# Substitutions in a minibinder against the bacterial nucleoside diphosphate kinase regulator

The binder covers a surface of the bacterial nucleoside diphosphate kinase regulator where helices, strands and loops meet, with nonpolar side chains bordered by charged ones. It is a 67-residue minibinder, and its first helix makes most of the starting contacts.

Target: MVSHLQPELPPISLRMCDANRLRNIAEAASEKYPQTTEFLAREIERAEILPDARLLPGLVTMDSEVTFRDDISLQERAVTLVYPEAADVDAGRISILTPIGAALIGLSVGQTIEFQTPGGRWRSLTVLRVQQPR

Starting binder: SSFFNFDFSGLSSEEQRKLLKMRIQWLKTLLLFLKPDKNQSEEEKKEIEEIEEELKEVIKAYRAVSQ

Predicted starting complex, target first:
């Protein structure tokens, strides 16, 4: 990336309960995963915080199943976004403390976000469908 | 490439297991996203190979701590 500022990021929203818990997790993991937790903290800070009673259709929340498109390979994937202790990639559950997980939280159907791999390559994903937890 | 470097000194077996499990899932998530790309350059293929090699080492360490 040419500058310290990220590419333009889409607007995001977080449920209050998600925002509260994610702040604690980002702080607790900051020494071990400094890049991902810094990104996640910035996303939480810029998000529109929604009351827990106000659930937007199509919003990616914790425990949502998200179908997204990898805009480079054009493959569609479905993953469930979970807290780190529940992660199991082989079962389709990815941790919020990964670059992909942190990029997905708070997006809505139709939004695109760019993120950077550890090797420095820029990737892009687009949210196609969200199945929120009951 | 620069991957997570972890100092286990002073950590209990349970703490080590949790951190290794998180690293495994982190690496598997990267592979899930990177491997299907049909048009990979030689540099991209090398990155994937390095991630796969680290994953093998971390799984080995996880199993050793979990015994």
């Amino acid at each position: 990336m040419v500058s310290h500022l990220q590419p333009e990021l889409p607007p995001i929203s977080l449920r209050m309960c998600d925002a509260n818990r994610l702040r604690n997790i980002a702080e607790a993991a900051s020494e071990k995963y400094p890049q991902t937790t810094e990104f996640l903290a910035r996303e939480i800070e810029r998000a529109e915080i929604l009351p827990d009673a106000r659930l937007l259709p199509g919003l990616v929340t914790m425990d949502s199943e998200v179908t997204f498109r990898d805009d480079i390979s054009l493959q569609e994937r479905a993953v469930t976004l979970v807290y780190p202790e529940a992660a199991d990639v082989d079962a389709g559950r990815i941790s919020i403390l990964t670059p992909i997980g942190a990029a997905l939280i708070g997006l809505s159907v139709g939004q695109t976000i760019e993120f950077q791999t550890p090797g420095g390559r820029w990737r892009s994903l687009t949210v196609l469908r969200v199945q929120q937890p009951r | 490439s620069s991957f997570f470097n972890f100092d286990f000194s002073g950590l209990s077996s349970e703490e080590q297991r949790k951190l290794l499990k998180m690293r495994i899932q982190w690496l598997k998530t990267l592979l899930l996203f990177l491997k299907p790309d049909k048009n990979q350059s030689e540099e991209e293929k090398k990155e994937i190979e390095e991630i796969e090699e680290e994953l093998k080492e971390v799984i080995k360490a996880y199993r050793a701590v979990s015994q």

All structures, and every verdict on whether binding rises, falls or holds, are computed rather than measured. Each variant is built from and compared with the current lead, the best design so far.

1. Met22→Leu + Glu44→Leu. Binder Met22, in helix 1, rests on target Pro84, and binder Glu44, in helix 2, forms a salt bridge with target Arg121. The predicted consequence for complex formation is a loss. Leu22 adds contact with target Tyr33, while Leu44 touches the arginine without pairing charges. Neither substitution can be blamed alone.

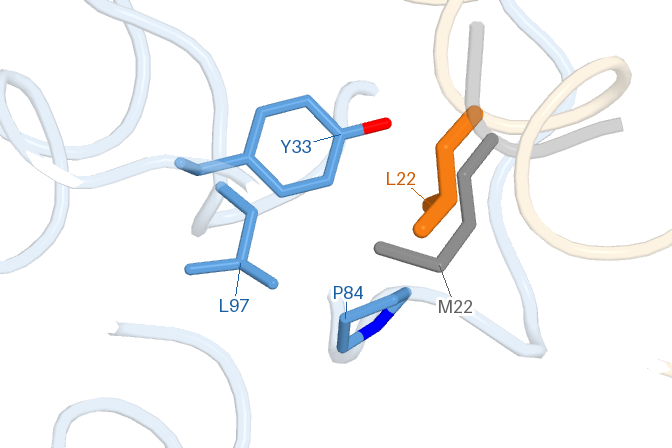
Met22→Leu, with the old side chain gray, the new one orange, and target Tyr33, Pro84 and Leu97 blue. In every panel, a dashed line is a polar contact in that particular model; the description keeps to bonds found in a majority of the models.

2. Glu43→Gln. This helix 2 glutamate has no steady target contact. Predicted binding holds, and the lead is unchanged. The glutamine only grazes target Arg121, so the charge here probably matters little.

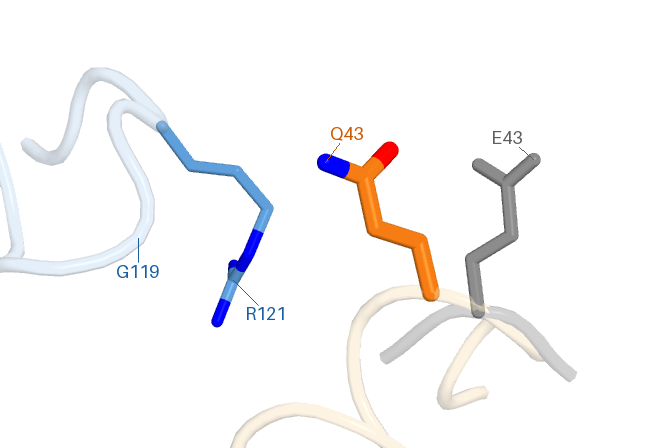
Glu43→Gln with target Gly119 and Arg121.

3. Met22→Gln replaces the methionine lying against target Pro84. Modelled binding is enhanced, and this becomes the current lead. Gln22 keeps the same partner, so the contacts do not explain the gain.

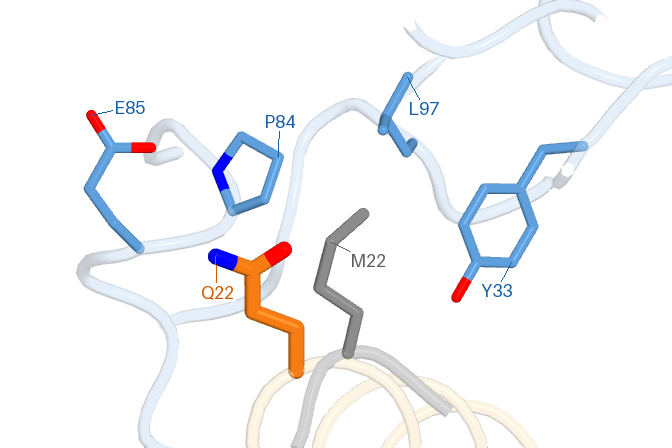
Met22→Gln with target Tyr33, Pro84, Glu85 and Leu97.

4. Trp26→Arg. The helix 1 tryptophan lies against target Tyr33, Thr98, Pro99 and Pro118 and hydrogen-bonds to the target's Leu97 backbone. The binder ends up far weaker in the prediction. Arginine adds a hydrogen bond to target Thr36 but leaves both prolines, suggesting that a flexible, charged chain cannot replace a broad ring on this surface.

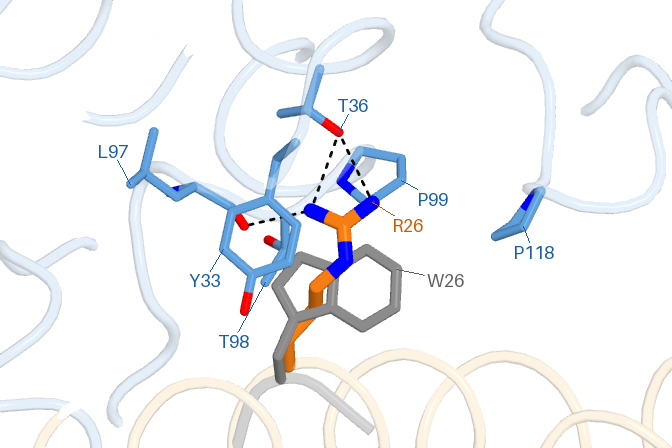
Trp26→Arg with target Tyr33, Thr36, Pro99 and Pro118.

5. Gln22→Asn shortens the side chain touching target Pro84. The variant is predicted to be less able to bind. Asn22 only brushes target Tyr33 and Pro84, and neighboring contacts shift. With one methylene fewer, it probably lacks the reach to sit on the proline.

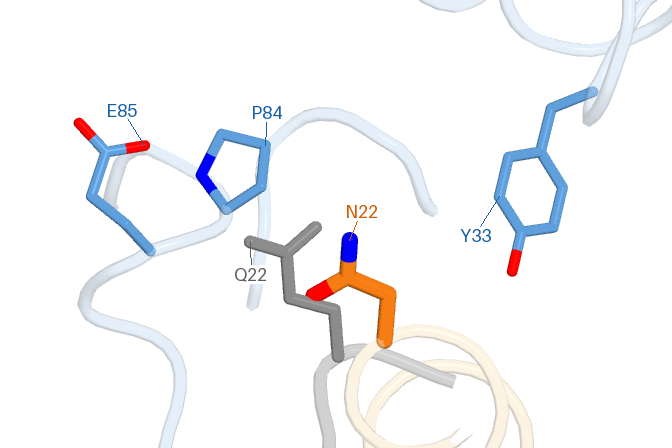
Gln22→Asn with target Tyr33, Pro84 and Glu85.

6. Thr29→Glu. The helix 1 threonine sits against target Ile94 and Thr98. The variant is expected to lose a great deal of affinity. No reliable bound arrangement emerges, plausibly because a longer, charged side chain cannot fit this largely nonpolar spot.

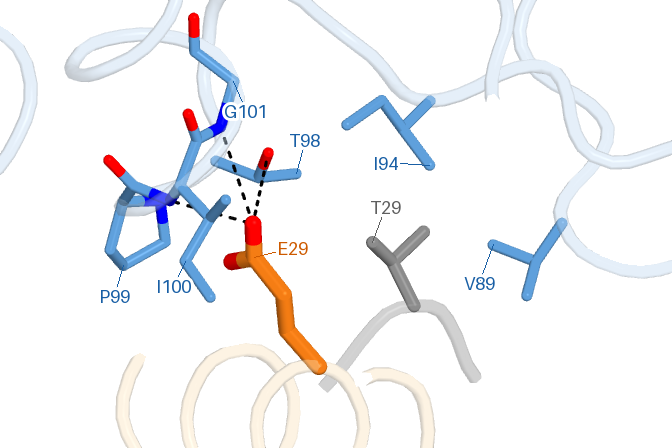
Thr29→Glu with target Ile94, Thr98 and Ile100.

7. Glu44→Lys reverses the charge paired with target Arg121. The computed effect on complex formation is negligible, and the lead stays. Lys44 sits near the like charge of target Arg123, and binder Glu47 loses its hydrogen bond to target Thr117. The salt bridge from position 44 appears dispensable.

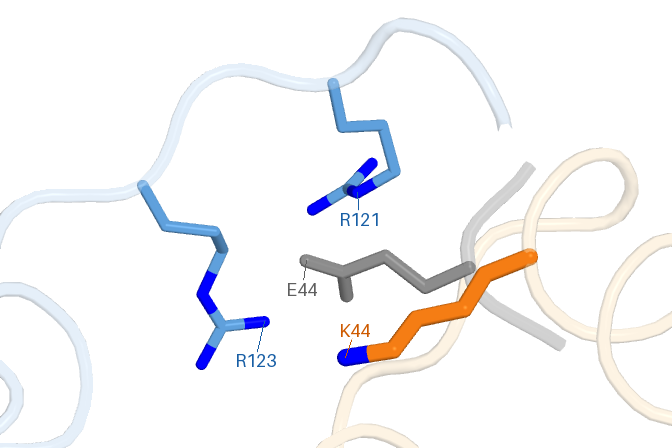
Glu44→Lys with target Arg121 and Arg123.

8. Thr29→Val exchanges a hydroxyl for a methyl beside target Ile94 and Thr98. Predicted binding worsens. Valine keeps both contacts and adds target Ile100, while binder Gln25 loses touch with target Asp88. The methyl may crowd the site and nudge the helix.

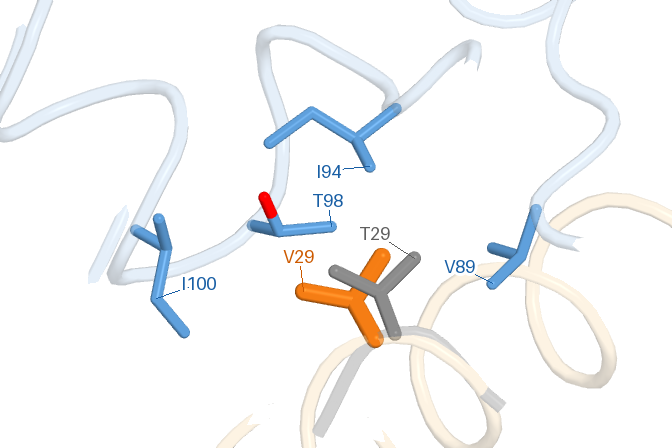
Thr29→Val with target Val89, Ile94, Thr98 and Ile100.

9. Leu19→Ile. This helix 1 leucine leans on target Lys32. Modelled binding is preserved, and the lead stays. Isoleucine meets the same lysine, so either branching pattern seems to serve, although binder Glu47 loses its bond to target Thr117.

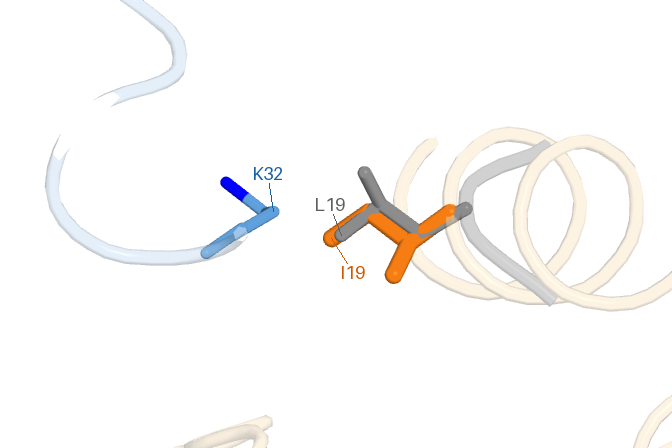
Leu19→Ile with target Lys32.

10. Leu19→Lys + Gln22→Phe. The old residues touch target Lys32 and Pro84, respectively. Together the substitutions give a weaker predicted binder. Phe22 spreads over target Tyr33, Pro84 and Leu97, but Lys19 brings a positive charge close to target Lys32. Repulsion, loss of the glutamine, or both could be responsible.

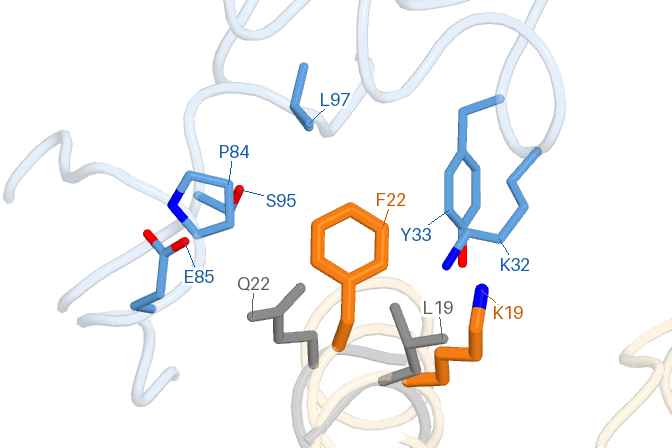
Leu19→Lys + Gln22→Phe with target Lys32, Tyr33, Pro84 and Leu97.

11. Arg23→Met + Glu44→Asp. Binder Arg23, in helix 1, contacts target Tyr33, and Glu44 pairs with target Arg121. The variant is predicted to bind about as well as the lead and is not kept. Met23 has no steady contact, while Asp44 retains the salt bridge. New contacts from binder residues 3 to 5 may compensate.

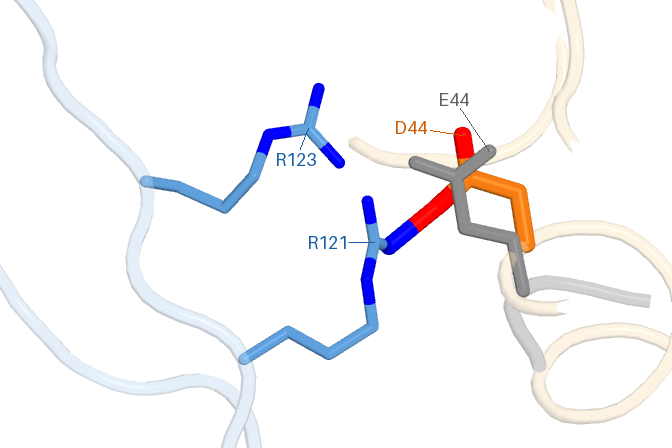
Glu44→Asp with target Arg121 and Arg123.

12. Lys28→Phe. The helix 1 lysine lies along target Val89, and in the starting design it also pairs with target Asp90. Computed affinity falls sharply. The binder can no longer be placed with confidence. A rigid ring probably suits this loop poorly compared with a flexible chain ending in a positive charge.

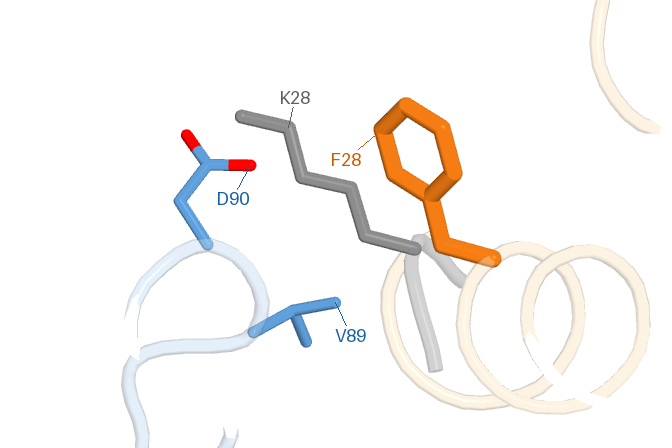
Lys28→Phe with target Val89 and Asp90.

13. Phe6→Tyr. This residue in the binder's N-terminal loop rests on target Lys32. The predicted result for complex formation is a gain, making this the current lead. Tyr6 itself hardly reaches the lysine, but binder Phe3 now meets target Gln35, Pro99 and Pro118. The benefit may come indirectly, from repositioning the loop.

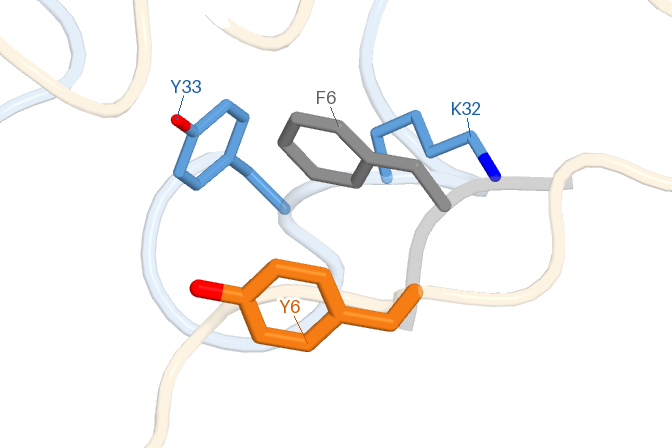
Phe6→Tyr with target Lys32 and Tyr33.

14. Thr29→Ala trims the side chain facing target Ile94 and Thr98. Predicted binding holds, and threonine stays. Alanine keeps only the isoleucine contact. Elsewhere, contacts form with target Tyr33 and Arg77 and two with target Pro99 lapse. The hydroxyl seems unnecessary, so glutamate and valine more likely suffer from what they add.

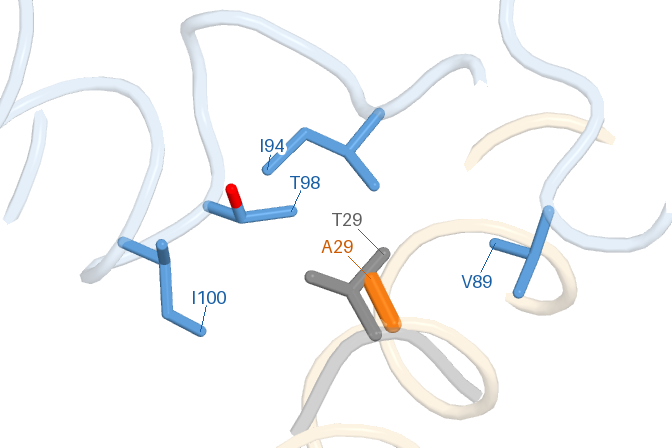
Thr29→Ala with target Val89, Ile94, Thr98 and Ile100.

15. Phe4→Trp + Trp26→Tyr. Binder Phe4, in the loop, touches target Lys32 and Tyr33, while Trp26 covers target Tyr33, Thr98, Pro99 and Pro118 and bonds to the Leu97 backbone. Modelled binding is enhanced, and both substitutions enter the current lead. Trp4 makes no steady contact, and Tyr26 lies against target Tyr33, Leu97, Thr98 and Pro99. Binder Ser2 reaches target Pro34, and binder Phe3 trades its recent contacts for packing and a backbone hydrogen bond with target Lys32. Either the shifted loop or the smaller ring could account for the gain.

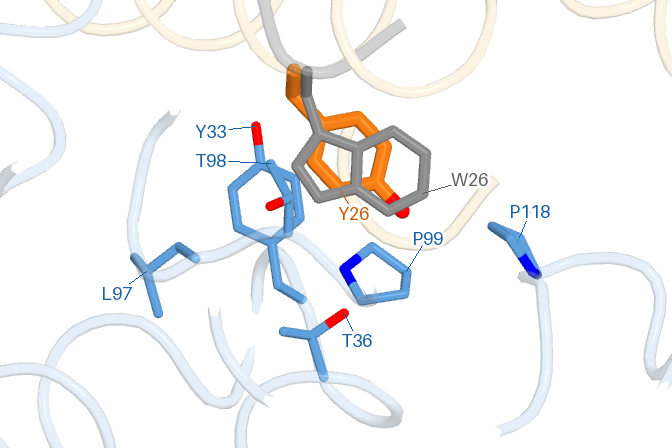
Trp26→Tyr with target Tyr33, Leu97, Thr98 and Pro99.

16. Tyr6→Ile + Leu32→Phe. Binder Tyr6 now touches target Glu31 and Lys32. Binder Leu32, in helix 1, touches target Val89 and bonds through its own backbone to target Arg77. The variant ends up level with the lead in the prediction and is not kept. Phe32 adds packing against target Arg77 and Val79, while Ile6 keeps only the lysine and binder Phe3 loses its hold. These changes may cancel.

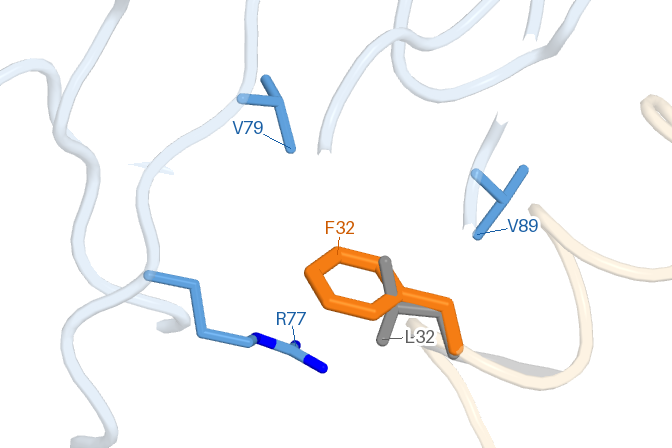
Leu32→Phe with target Arg77, Val79 and Val89.

17. Glu43→Gln recurs on the current lead, where the glutamate still lacks a steady partner. The binder is predicted to be about as able to bind, and the lead stays. Glutamine finds no partner either, consistent with a position outside the interface.

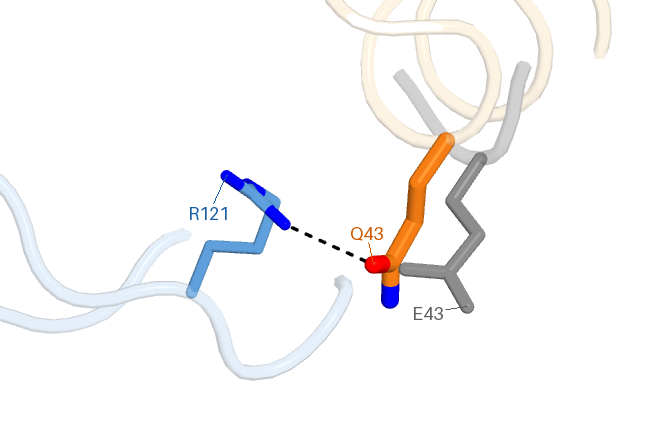
Glu43→Gln with target Arg121.

18. Glu44→Asp, now alone, shortens the acid paired with target Arg121. The variant is expected to keep the lead's affinity and is not carried forward. Aspartate preserves both packing and salt bridge, probably because the long arginine can adjust.

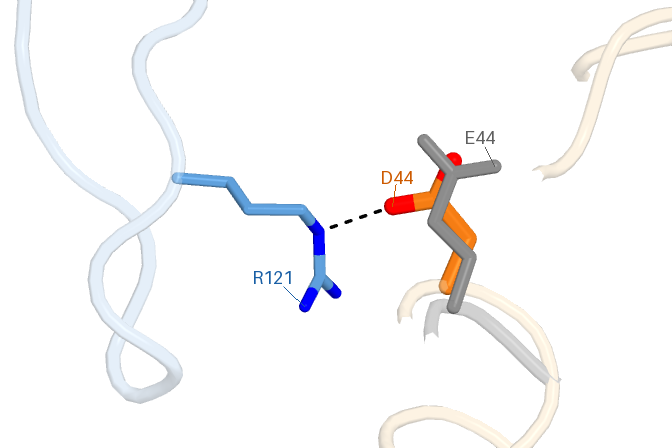
Glu44→Asp with target Arg121.

19. Phe33→Asp. The helix 1 phenylalanine nestles among target Phe68, Asp70, Ile100, Phe115 and Arg123. The predicted consequence for complex formation is a large loss. Aspartate makes only a salt bridge to target Arg123, and binder Phe3 and Leu30 also lose contacts. An ion pair apparently cannot repay the emptying of a largely hydrophobic pocket.

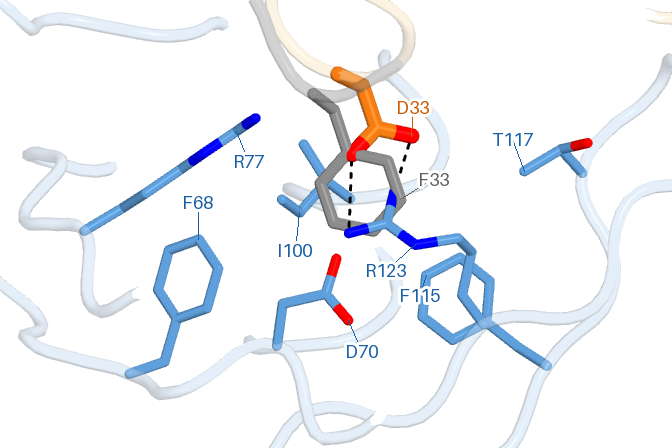
Phe33→Asp with target Phe68, Asp70, Ile100, Phe115 and Arg123.

The best design overall is variant 15, carrying Phe4→Trp + Phe6→Tyr + Met22→Gln + Trp26→Tyr. It is predicted to bind far better than the starting design, and its interface is modelled with confidence.

Final binder: SSFWNYDFSGLSSEEQRKLLKQRIQYLKTLLLFLKPDKNQSEEEKKEIEEIEEELKEVIKAYRAVSQ

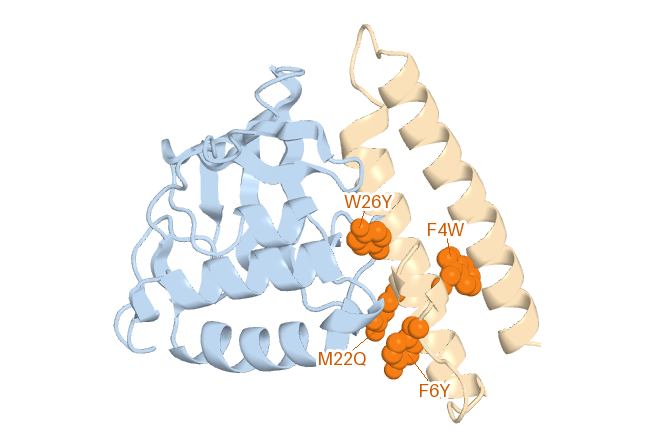
The final complex, with the target pale blue, the binder pale orange, and side chains that differ from the start as orange spheres.

The predictions favor an interface carried by four positions on binder helix 1. Position 33 wants a ring such as phenylalanine in the pocket by target Phe68, Ile100 and Phe115. Position 26 wants tyrosine or tryptophan against target Tyr33, Thr98 and Pro99. Position 28 favors lysine beside target Val89 and Asp90, and position 29 favors threonine or alanine against target Ile94.

Around this core, the predictions prefer glutamine at binder position 22 and tyrosine at 6, while tryptophan at 4 is supported only together with tyrosine at 26. Position 19 accepts leucine or isoleucine, and positions 43 and 44 tolerate changes of charge. The main things to avoid are the charged residues tried at 26, 29 and 33 and phenylalanine at 28, followed by valine at 29 and asparagine at 22.